Researcher: The target is acyl carrier protein from Thermosynechococcus vestitus: MNQSEILEKVKAIVADQLSVDPEKVVPEASFAEDLNADSLDSVELIMALEEEFGVEIPDEEAEKLKTVQDVLDFINNKVAA

The starting antibody Fv, with heavy (H:) and light (L:) chains each numbered sequentially, is: VH: EVQLQQSGPELVKPGASVKMSCKASGYPFTSFKIHWVKQKPGQGLEWIGYIYPLKDDIKYNEKFKGKATLTSDKSSSTAYMELSSLTSEDSAVYYCARLIPNNYWGQGTLVTVSA VL: DIVMTQSPATLSVTPGDRVSLSCRASQSISILVHWYRQKSHESPRLLIKYTSELVSGIPSRFSGSGSGSDFTLSINSVEPEDVGVYYCQNGFTLVETFGSGTKLEIK

Predicted structure:
Amino acid sequence: MNQSEILEKVKAIVADQLSVDPEKVVPEASFAEDLNADSLDSVELIMALEEEFGVEIPDEEAEKLKTVQDVLDFINNKVAA
Amino acid sequence: EVQLQQSGPELVKPGASVKMSCKASGYPFTSFKIHWVKQKPGQGLEWIGYIYPLKDDIKYNEKFKGKATLTSDKSSSTAYMELSSLTSEDSAVYYCARLIPNNYWGQGTLVTVSA
Amino acid sequence: DIVMTQSPATLSVTPGDRVSLSCRASQSISILVHWYRQKSHESPRLLIKYTSELVSGIPSRFSGSGSGSDFTLSINSVEPEDVGVYYCQNGFTLVETFGSGTKLEIK
């Protein structure tokens, strides 16, 4: 799975879970500030990402994921095997 | 295991309304959108809309605004669709589904509108 | 709304044939196309997501390719169990749209 495919899947998942325009889901976008995610949105988003990518995102790691880029970095690190 | 169990077939008269159900189990019901899809006999799939129970967020295909009404009951993990002012064009199988990233479909509810 | 156009409408084949089903979107949708098969009297079943990612449990004879607005589902060697109608789906927008379908049947 290459990085451009990861980006497109992440964008699609984030846009779907937050019910926002996919074009707003850019790497620098903040979940809270730019995409209006609340704490319940964050939990559901993490669950969707774990399911799609087959990874585990512990709560302490999830709290560090503030932007779309943070998610991309985490996913790339986990799937680099 | 994730399951979407839909209510049984309906035989209804033109001008009436029908309300069908989609009971979810095996997952946190409020956390995922439930989509509704229409399929007329021998024809393709037509998206009606979704309901996202967590946020009470509902979106309709413009074609179905005024025809379909989506609701849910969080306590019973059940989504509902009501179709109003029925005509023969509404005779179809109606599916509820969880779509991407995980894909689960109900078995469908057959609605037959007959005079 | 994004219109998904599928071709051919019907494809009649012999077991073992390699087949390709086409799906064209009315605008670029990146890699955000999903493919379903619906067998007679059954609900649709997801085969491929994100253009080329095979869903767990789907045989490796199925594959997907494309990007932008042109997408293809391929079956390397058709088996009798592959009979059904194949739909592509726009995954780019919150408004979900399906193609008109390609019916695959055995001669």

Modeller: The structures and binding effects here may be plausible, but all are computed rather than measured.

Researcher: The first round changes H:Tyr52 to Phe and L:Phe92 to Tyr. The former grazes target Gln17, Ser19 and Glu44, the latter target Pro22. Does predicted affinity rise or fall?

Modeller: It rises, making this the current lead. H:Phe52 packs against target Glu44, while L:Tyr92 rests on Pro22 and hydrogen-bonds to Glu23. The added hydroxyl plausibly helps by reaching a carboxylate, though either substitution could be responsible.

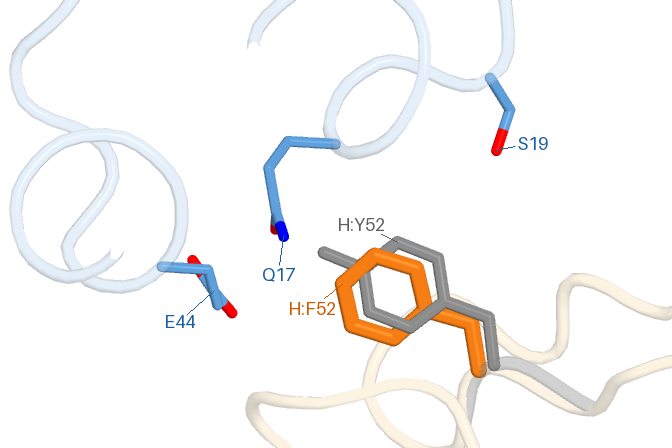
H:Tyr52 to Phe near target Gln17, Ser19 and Glu44, with the old side chain gray, the new one orange and the target's residues blue. In every panel, a dashed line is a polar contact in that particular model; the text counts only contacts that most of the models share.

Researcher: Would H:Leu54 to Ile, L:Ile31 to Met and L:Gly91 to Phe loosen the hold? H:Leu54 touches target Glu44, L:Ile31 touches Glu5 and Glu8, and L:Gly91 has no stable contact.

Modeller: No, the modelled hold tightens, and all three are kept. H:Ile54 covers target Leu40 and Glu44, L:Met31 touches Glu8, and L:Phe91 reaches Ala12. L:Tyr50 also gains a hydrogen bond to Glu52. Burying more nonpolar surface may explain the gain.

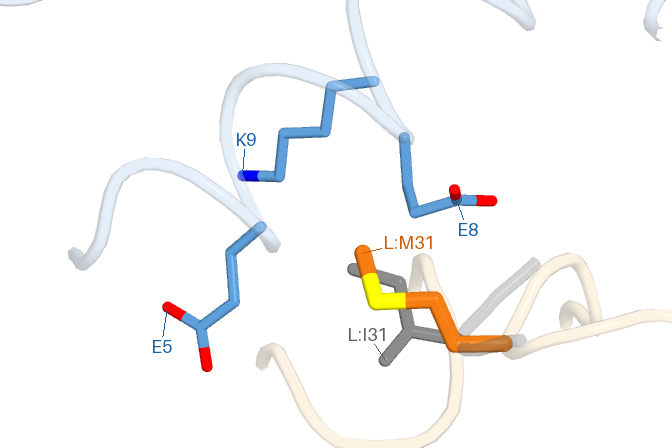
L:Ile31 to Met beside target Glu5, Glu8 and Lys9.

Researcher: Comment on whether H:Phe32 to Trp with L:Leu94 to Thr favours binding. They sit against target Ala48 and Ser19, respectively.

Modeller: The pair is predicted to disfavour it, so the lead stands. H:Trp32 touches target Ala48 and Glu51, but L:Thr94 hardly reaches Ser19. The larger ring may fit less well, or the shorter threonine may give up useful packing.

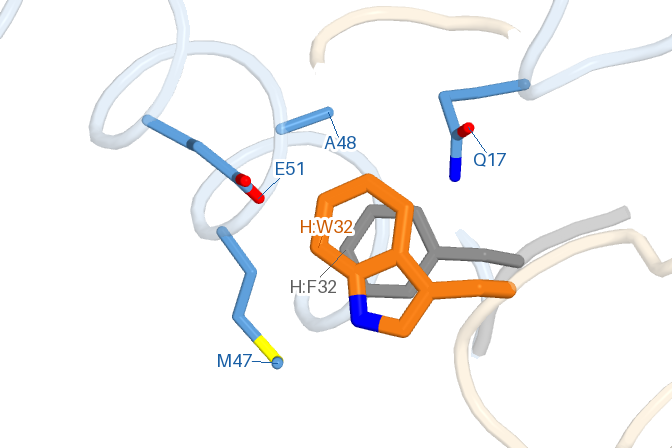
H:Phe32 to Trp beside target Gln17, Met47, Ala48 and Glu51.

Researcher: Is L:Ser30 to Arg with L:Phe91 to Pro an improvement? The serine hydrogen-bonds to target Glu8, and the phenylalanine lies against Ala12.

Modeller: No, it is a large predicted step backward, and is dropped. No reliable binding arrangement emerges, so contacts cannot explain it. Proline might distort CDR-L3, or arginine might crowd the interface.

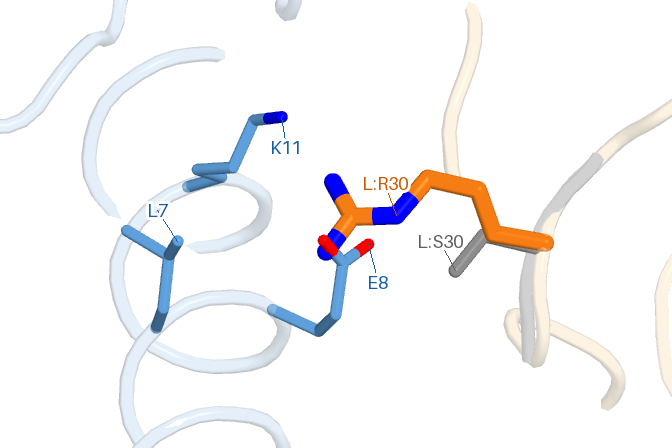
L:Ser30 to Arg, laid onto the earlier pose, near target Leu7, Glu8 and Lys11.

Researcher: Should I expect a boost from L:Ser30 to His alone, at that same hydrogen bond to target Glu8?

Modeller: No, expect about the same binding, so serine stays. Histidine preserves the bond and adds packing against target Glu8, which suggests that a small donor is enough.

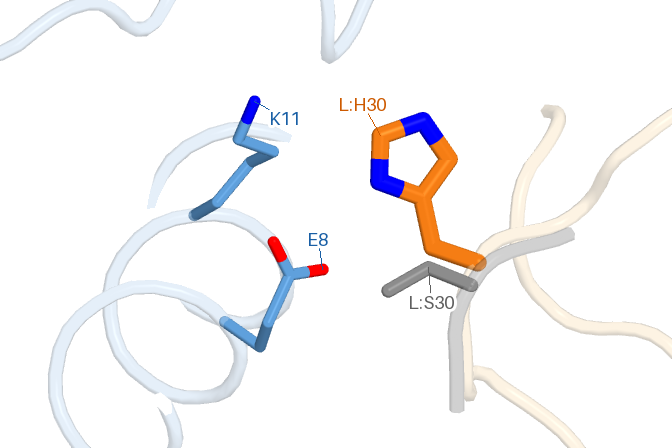
L:Ser30 to His beside target Glu8 and Lys11.

Researcher: H:Ile34 makes no lasting contact with the target. Does H:Ile34 to Met lose or gain affinity?

Modeller: It gains predicted affinity and joins the lead. Methionine makes no lasting contact either, so the interface offers no explanation. This position usually faces the antibody core, where it might influence how CDR-H1 sits.

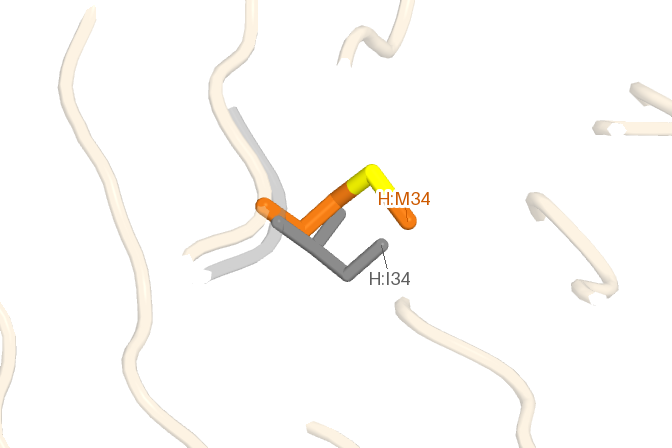
H:Ile34 to Met, with no target residue close enough to draw.

Researcher: Would H:Ser31 to Phe loosen the hold? The serine packs against target Glu44 and hydrogen-bonds to it, while its backbone bonds to Gln17.

Modeller: No, the computed hold is about unchanged, and the lead stays. The ring lies across target Val43, Glu44 and Met47, while H:Phe32 loses contact with Met47. New packing seems to offset the lost hydrogen bonds.

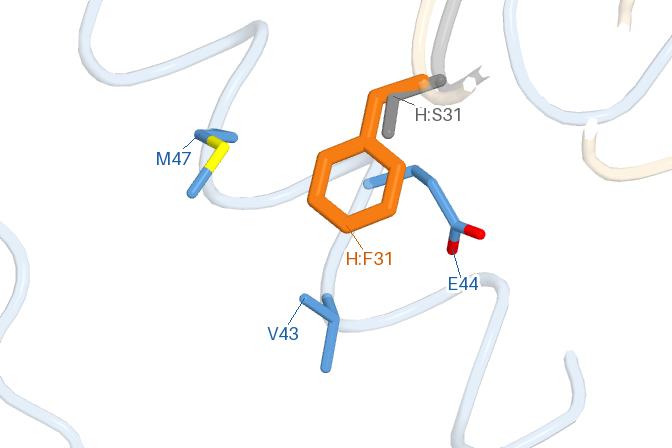
H:Ser31 to Phe beside target Val43, Glu44 and Met47.

Researcher: Do L:Leu32 to Tyr and L:Glu96 to Pro favour or disfavour binding? The leucine only brushes target Glu8 and Ala12, and the glutamate has no steady partner.

Modeller: They favour it in the prediction, and both carry forward. L:Tyr32 packs against target Glu8 and Ala12 and hydrogen-bonds to the side chain and backbone of Glu8, although L:Phe91 loses its packing on Ala12. L:Pro96 has no steady partner. The ring may cover this helix better, and removing a negative charge may suit an acidic target.

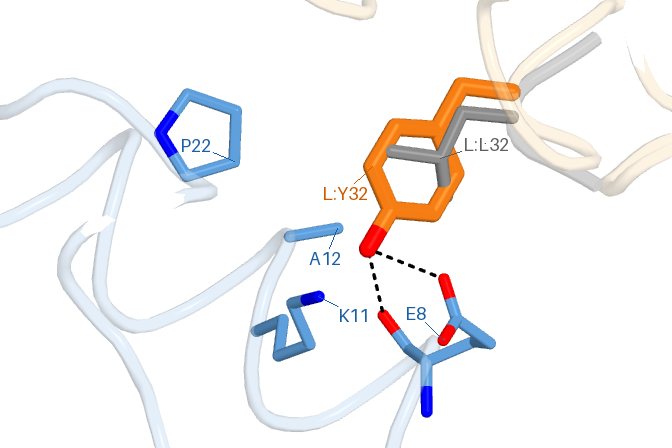
L:Leu32 to Tyr near target Glu8, Lys11, Ala12 and Pro22.

Researcher: Do H:Asp57 to Glu, L:Thr51 to Ser and L:Thr93 to Ser improve on the current lead? The aspartate hydrogen-bonds to target Ser19, and neither threonine holds a contact.

Modeller: Yes, a predicted improvement, and all three are adopted. H:Glu57 keeps the bond, and the serines make no stable contacts. Elsewhere H:Ile100 gains packing on target Ile13 and H:Ile54 on Leu40, while L:Lys49 loses its salt bridge to Glu52 and L:Tyr50 its contact with Ala12. The benefit may come from subtle reseating of the loops.

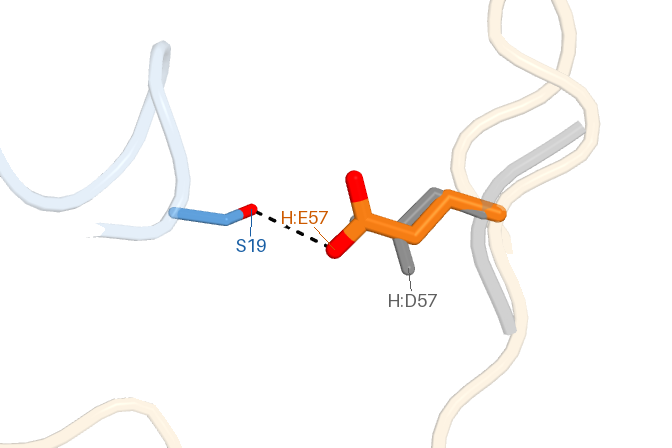
H:Asp57 to Glu beside target Ser19.

Researcher: Should I expect a boost from H:Arg98 to Ser, L:Tyr50 to Phe and L:Phe91 to Tyr? H:Arg98 forms a salt bridge with target Glu51. L:Tyr50 packs against Lys9 and Glu52 and hydrogen-bonds to Glu52, while L:Phe91 skims Ala12.

Modeller: No, expect a decline, so none is kept. H:Ser98 makes no steady contact, L:Phe50 shifts to target Glu5, Glu8 and Lys9, and L:Tyr91 still skims Ala12. CDR-H3 also loses packing on Ile13. Giving up polar bonds to two neighbouring glutamates is a likely cost.

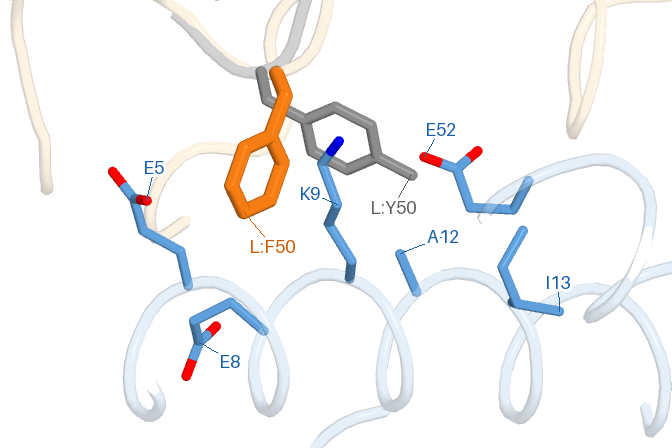
L:Tyr50 to Phe near target Glu5, Glu8, Lys9, Ala12, Ile13 and Glu52.

Researcher: Does affinity rise or fall with L:Tyr50 to Asn and L:Leu94 to Trp? The tyrosine spans target Lys9 and Glu52, and the leucine touches Ser19.

Modeller: Predicted affinity falls sharply, and the lead holds. L:Asn50 scarcely reaches either partner, while L:Trp94 still touches target Ser19. Asparagine is polar but probably too short to replace the ring and its hydroxyl, though tryptophan may contribute to the loss.

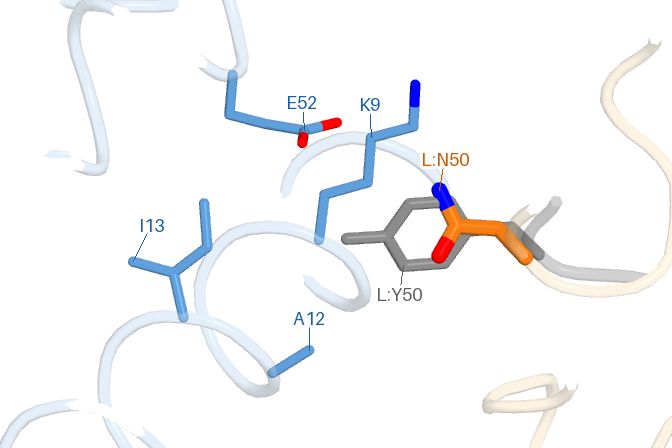
L:Tyr50 to Asn near target Lys9, Ala12, Ile13 and Glu52.

Researcher: Would H:Phe32 to Gln, H:Lys33 to Ile and H:Glu57 to Gln loosen the hold? H:Phe32 rests on target Ala48. H:Lys33 forms a salt bridge with Asp16 and bonds to its backbone, and both it and H:Glu57 hydrogen-bond to Ser19.

Modeller: Yes, the modelled hold loosens greatly, and the set is discarded. The antibody adopts a different pose, with H:Gln32 at target Asp21, H:Ile33 at Asp21, Glu23 and Lys24, and H:Gln57 at Lys24. Isoleucine cannot supply lysine's charge or side-chain hydrogen bonds, so an anchor may be gone.

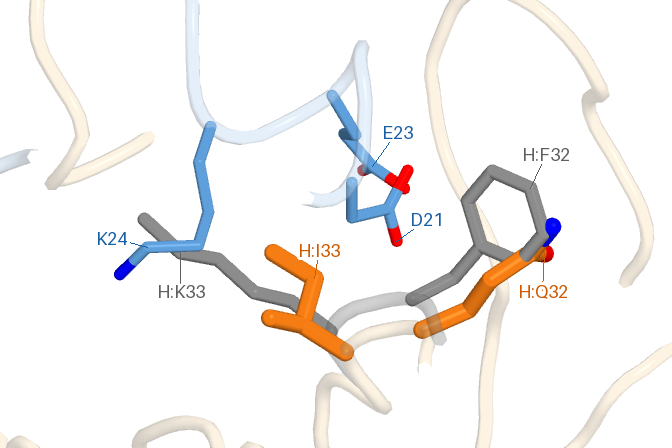
H:Lys33 to Ile and H:Phe32 to Gln, with the old binder laid onto the new pose, near target Asp21, Glu23 and Lys24.

Researcher: Comment on H:Ser31 to Asp with H:Phe32 to Asp. The serine hydrogen-bonds to target Gln17 and Glu44, and the ring covers Ala48.

Modeller: They strongly disfavour predicted binding and are not kept. There is no dependable pose to inspect, but two carboxylates near target Glu44 and Glu51 would plausibly be repelled, and the ring's packing would be lost.

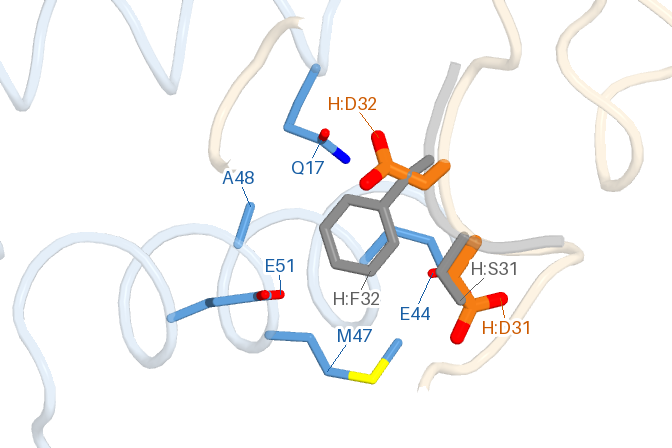
H:Phe32 to Asp and H:Ser31 to Asp, laid onto the earlier pose, near target Gln17, Glu44, Met47, Ala48 and Glu51.

Researcher: Is H:Phe32 to Met with L:Tyr92 to Trp an improvement? H:Phe32 touches target Ala48, while L:Tyr92 lies on Pro22 and bonds to Glu23.

Modeller: No, the prediction is far worse, leaving the lead in place. H:Met32 still touches target Ala48, and L:Trp92 packs against Pro22 and Glu23 without the hydrogen bond. L:Tyr50 also loses its bond to Glu52. Those bonds may matter, as may phenylalanine's flat, rigid shape.

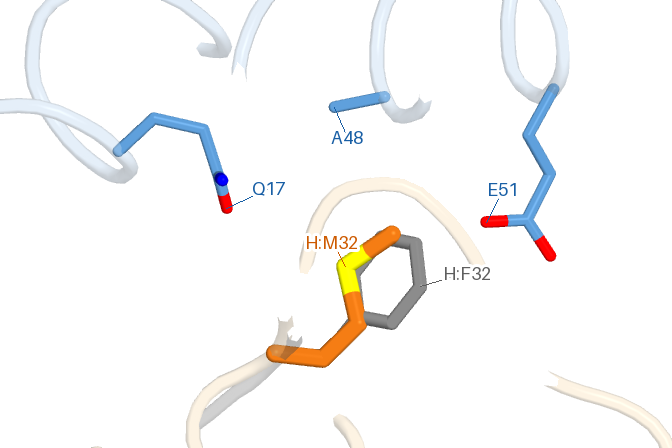
H:Phe32 to Met near target Gln17, Ala48 and Glu51.

Researcher: Should H:Phe52 to His, H:Arg98 to Ile and L:Tyr50 to Phe boost binding? Their present partners are target Gln17, Glu51, and Lys9 with Glu52, respectively.

Modeller: No, expect a steep decline, and the lead is unchanged. H:His52 only grazes target Gln17, and H:Ile98 has no stable partner. L:Phe50 packs against Lys9, Ala12 and Glu52, but has no hydroxyl to donate. CDR-H3 loses packing on Ile13 and Glu52. Hydrophobic bulk seems a poor replacement for the bonds to these glutamates.

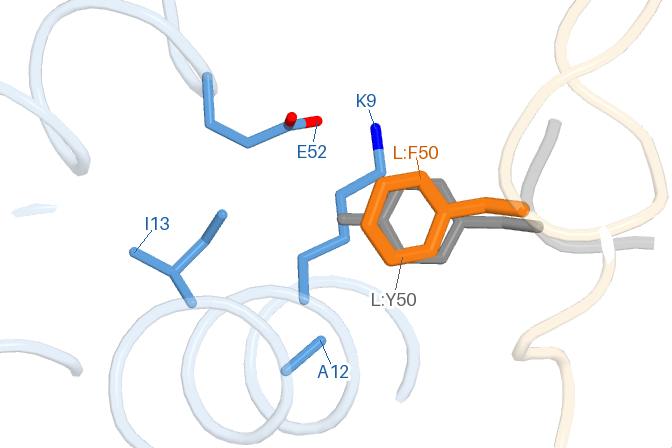
L:Tyr50 to Phe beside target Lys9, Ala12, Ile13 and Glu52.

Researcher: Is affinity lost or gained with H:Phe52 to Gln, H:Asn102 to Ser and L:Tyr50 to Val? H:Phe52 rests on target Gln17, H:Asn102 packs against and bonds to Glu51, and L:Tyr50 spans Lys9 and Glu52.

Modeller: Much predicted affinity is lost, so these are dropped. H:Gln52 only brushes target Gln17 and Glu44, H:Ser102 keeps the bond without the packing, and L:Val50 reaches just Lys9. All three side chains shrink, probably leaving the interface less well filled.

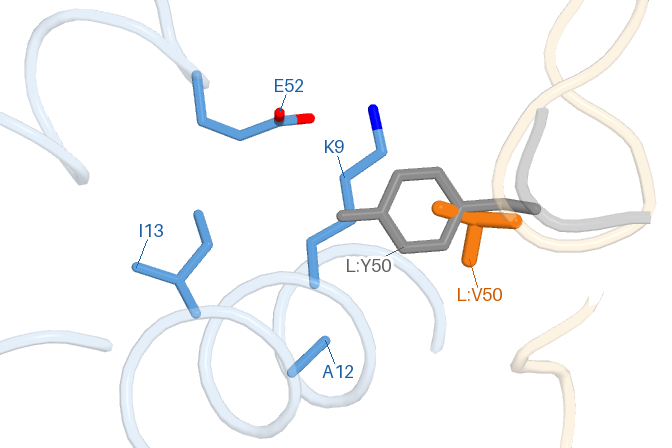
L:Tyr50 to Val near target Lys9, Ala12, Ile13 and Glu52.

Researcher: Would H:Ser31 to Gly, H:Lys55 to Arg and L:Tyr32 to Phe loosen the hold? H:Ser31 bonds to target Gln17 and Glu44. H:Lys55 bonds to the Gln17 backbone and pairs with Asp41. L:Tyr32 bonds to Glu8 and packs against it and Ala12.

Modeller: No, the computed hold is roughly unchanged, and the lead stays. H:Gly31 and H:Arg55 keep the bonds to target Gln17, with arginine's salt bridge going to Glu44. L:Phe32 packs against Glu8, Lys11 and Ala12, suggesting that the ring matters more here than the hydroxyl. H:Ile100 loses contact with Ile13, so that contact may not be decisive.

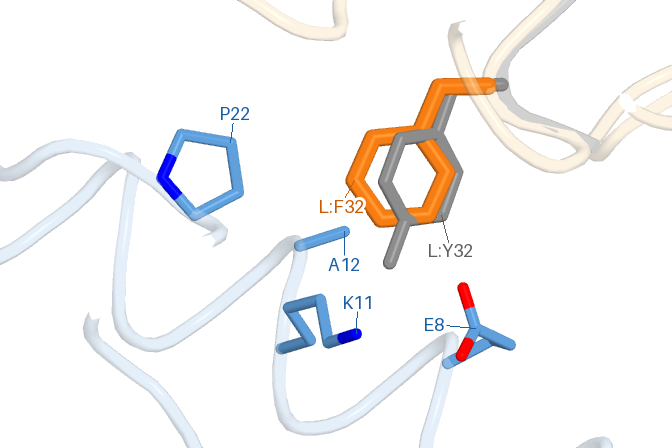
L:Tyr32 to Phe near target Glu8, Lys11, Ala12 and Pro22.

Researcher: Which design is best overall?

Modeller: The lead from round nine, predicted to bind far better than the start, with a confidently modelled interface: VH: EVQLQQSGPELVKPGASVKMSCKASGYPFTSFKMHWVKQKPGQGLEWIGYIFPIKDEIKYNEKFKGKATLTSDKSSSTAYMELSSLTSEDSAVYYCARLIPNNYWGQGTLVTVSA VL: DIVMTQSPATLSVTPGDRVSLSCRASQSISMYVHWYRQKSHESPRLLIKYSSELVSGIPSRFSGSGSGSDFTLSINSVEPEDVGVYYCQNFYSLVPTFGSGTKLEIK

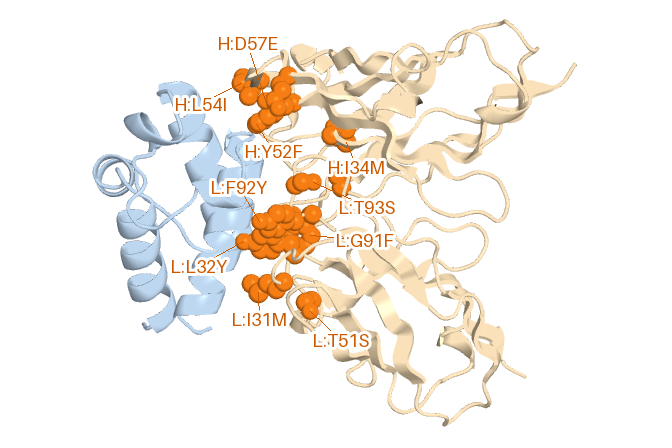
The whole final complex, with the target pale blue, the binder pale orange and side chains that differ from the start as orange spheres.

Researcher: What does this target want from a binder?

Modeller: The predictions favour positive charges and hydrogen-bond donors facing its acidic helices: H:Lys33 at target Asp16 and Ser19, lysine or arginine at H:55 near Asp41 and Glu44, and H:Arg98 and H:Asn102 at Glu51. They also favour tyrosines that both pack and bond, L:Tyr50 at Lys9 and Glu52 and L:Tyr92 at Pro22 and Glu23.

Close packing comes from H:Phe32 on target Ala48, H:Phe52 on Gln17, H:Ile54 on Leu40, H:Ile100 and H:Pro101 around Ile13, and an aromatic ring at L:32 over Glu8 and Ala12. Methionine at H:34 helps the prediction without a steady contact, while H:31 and L:30 tolerate some variety.

The predictions argue against acidic residues at H:31 and H:32, against removing the charges at H:33 and H:98, and against replacing H:Phe32 or L:Tyr50. Those substitutions always come with others, so each one's share of the loss is an inference.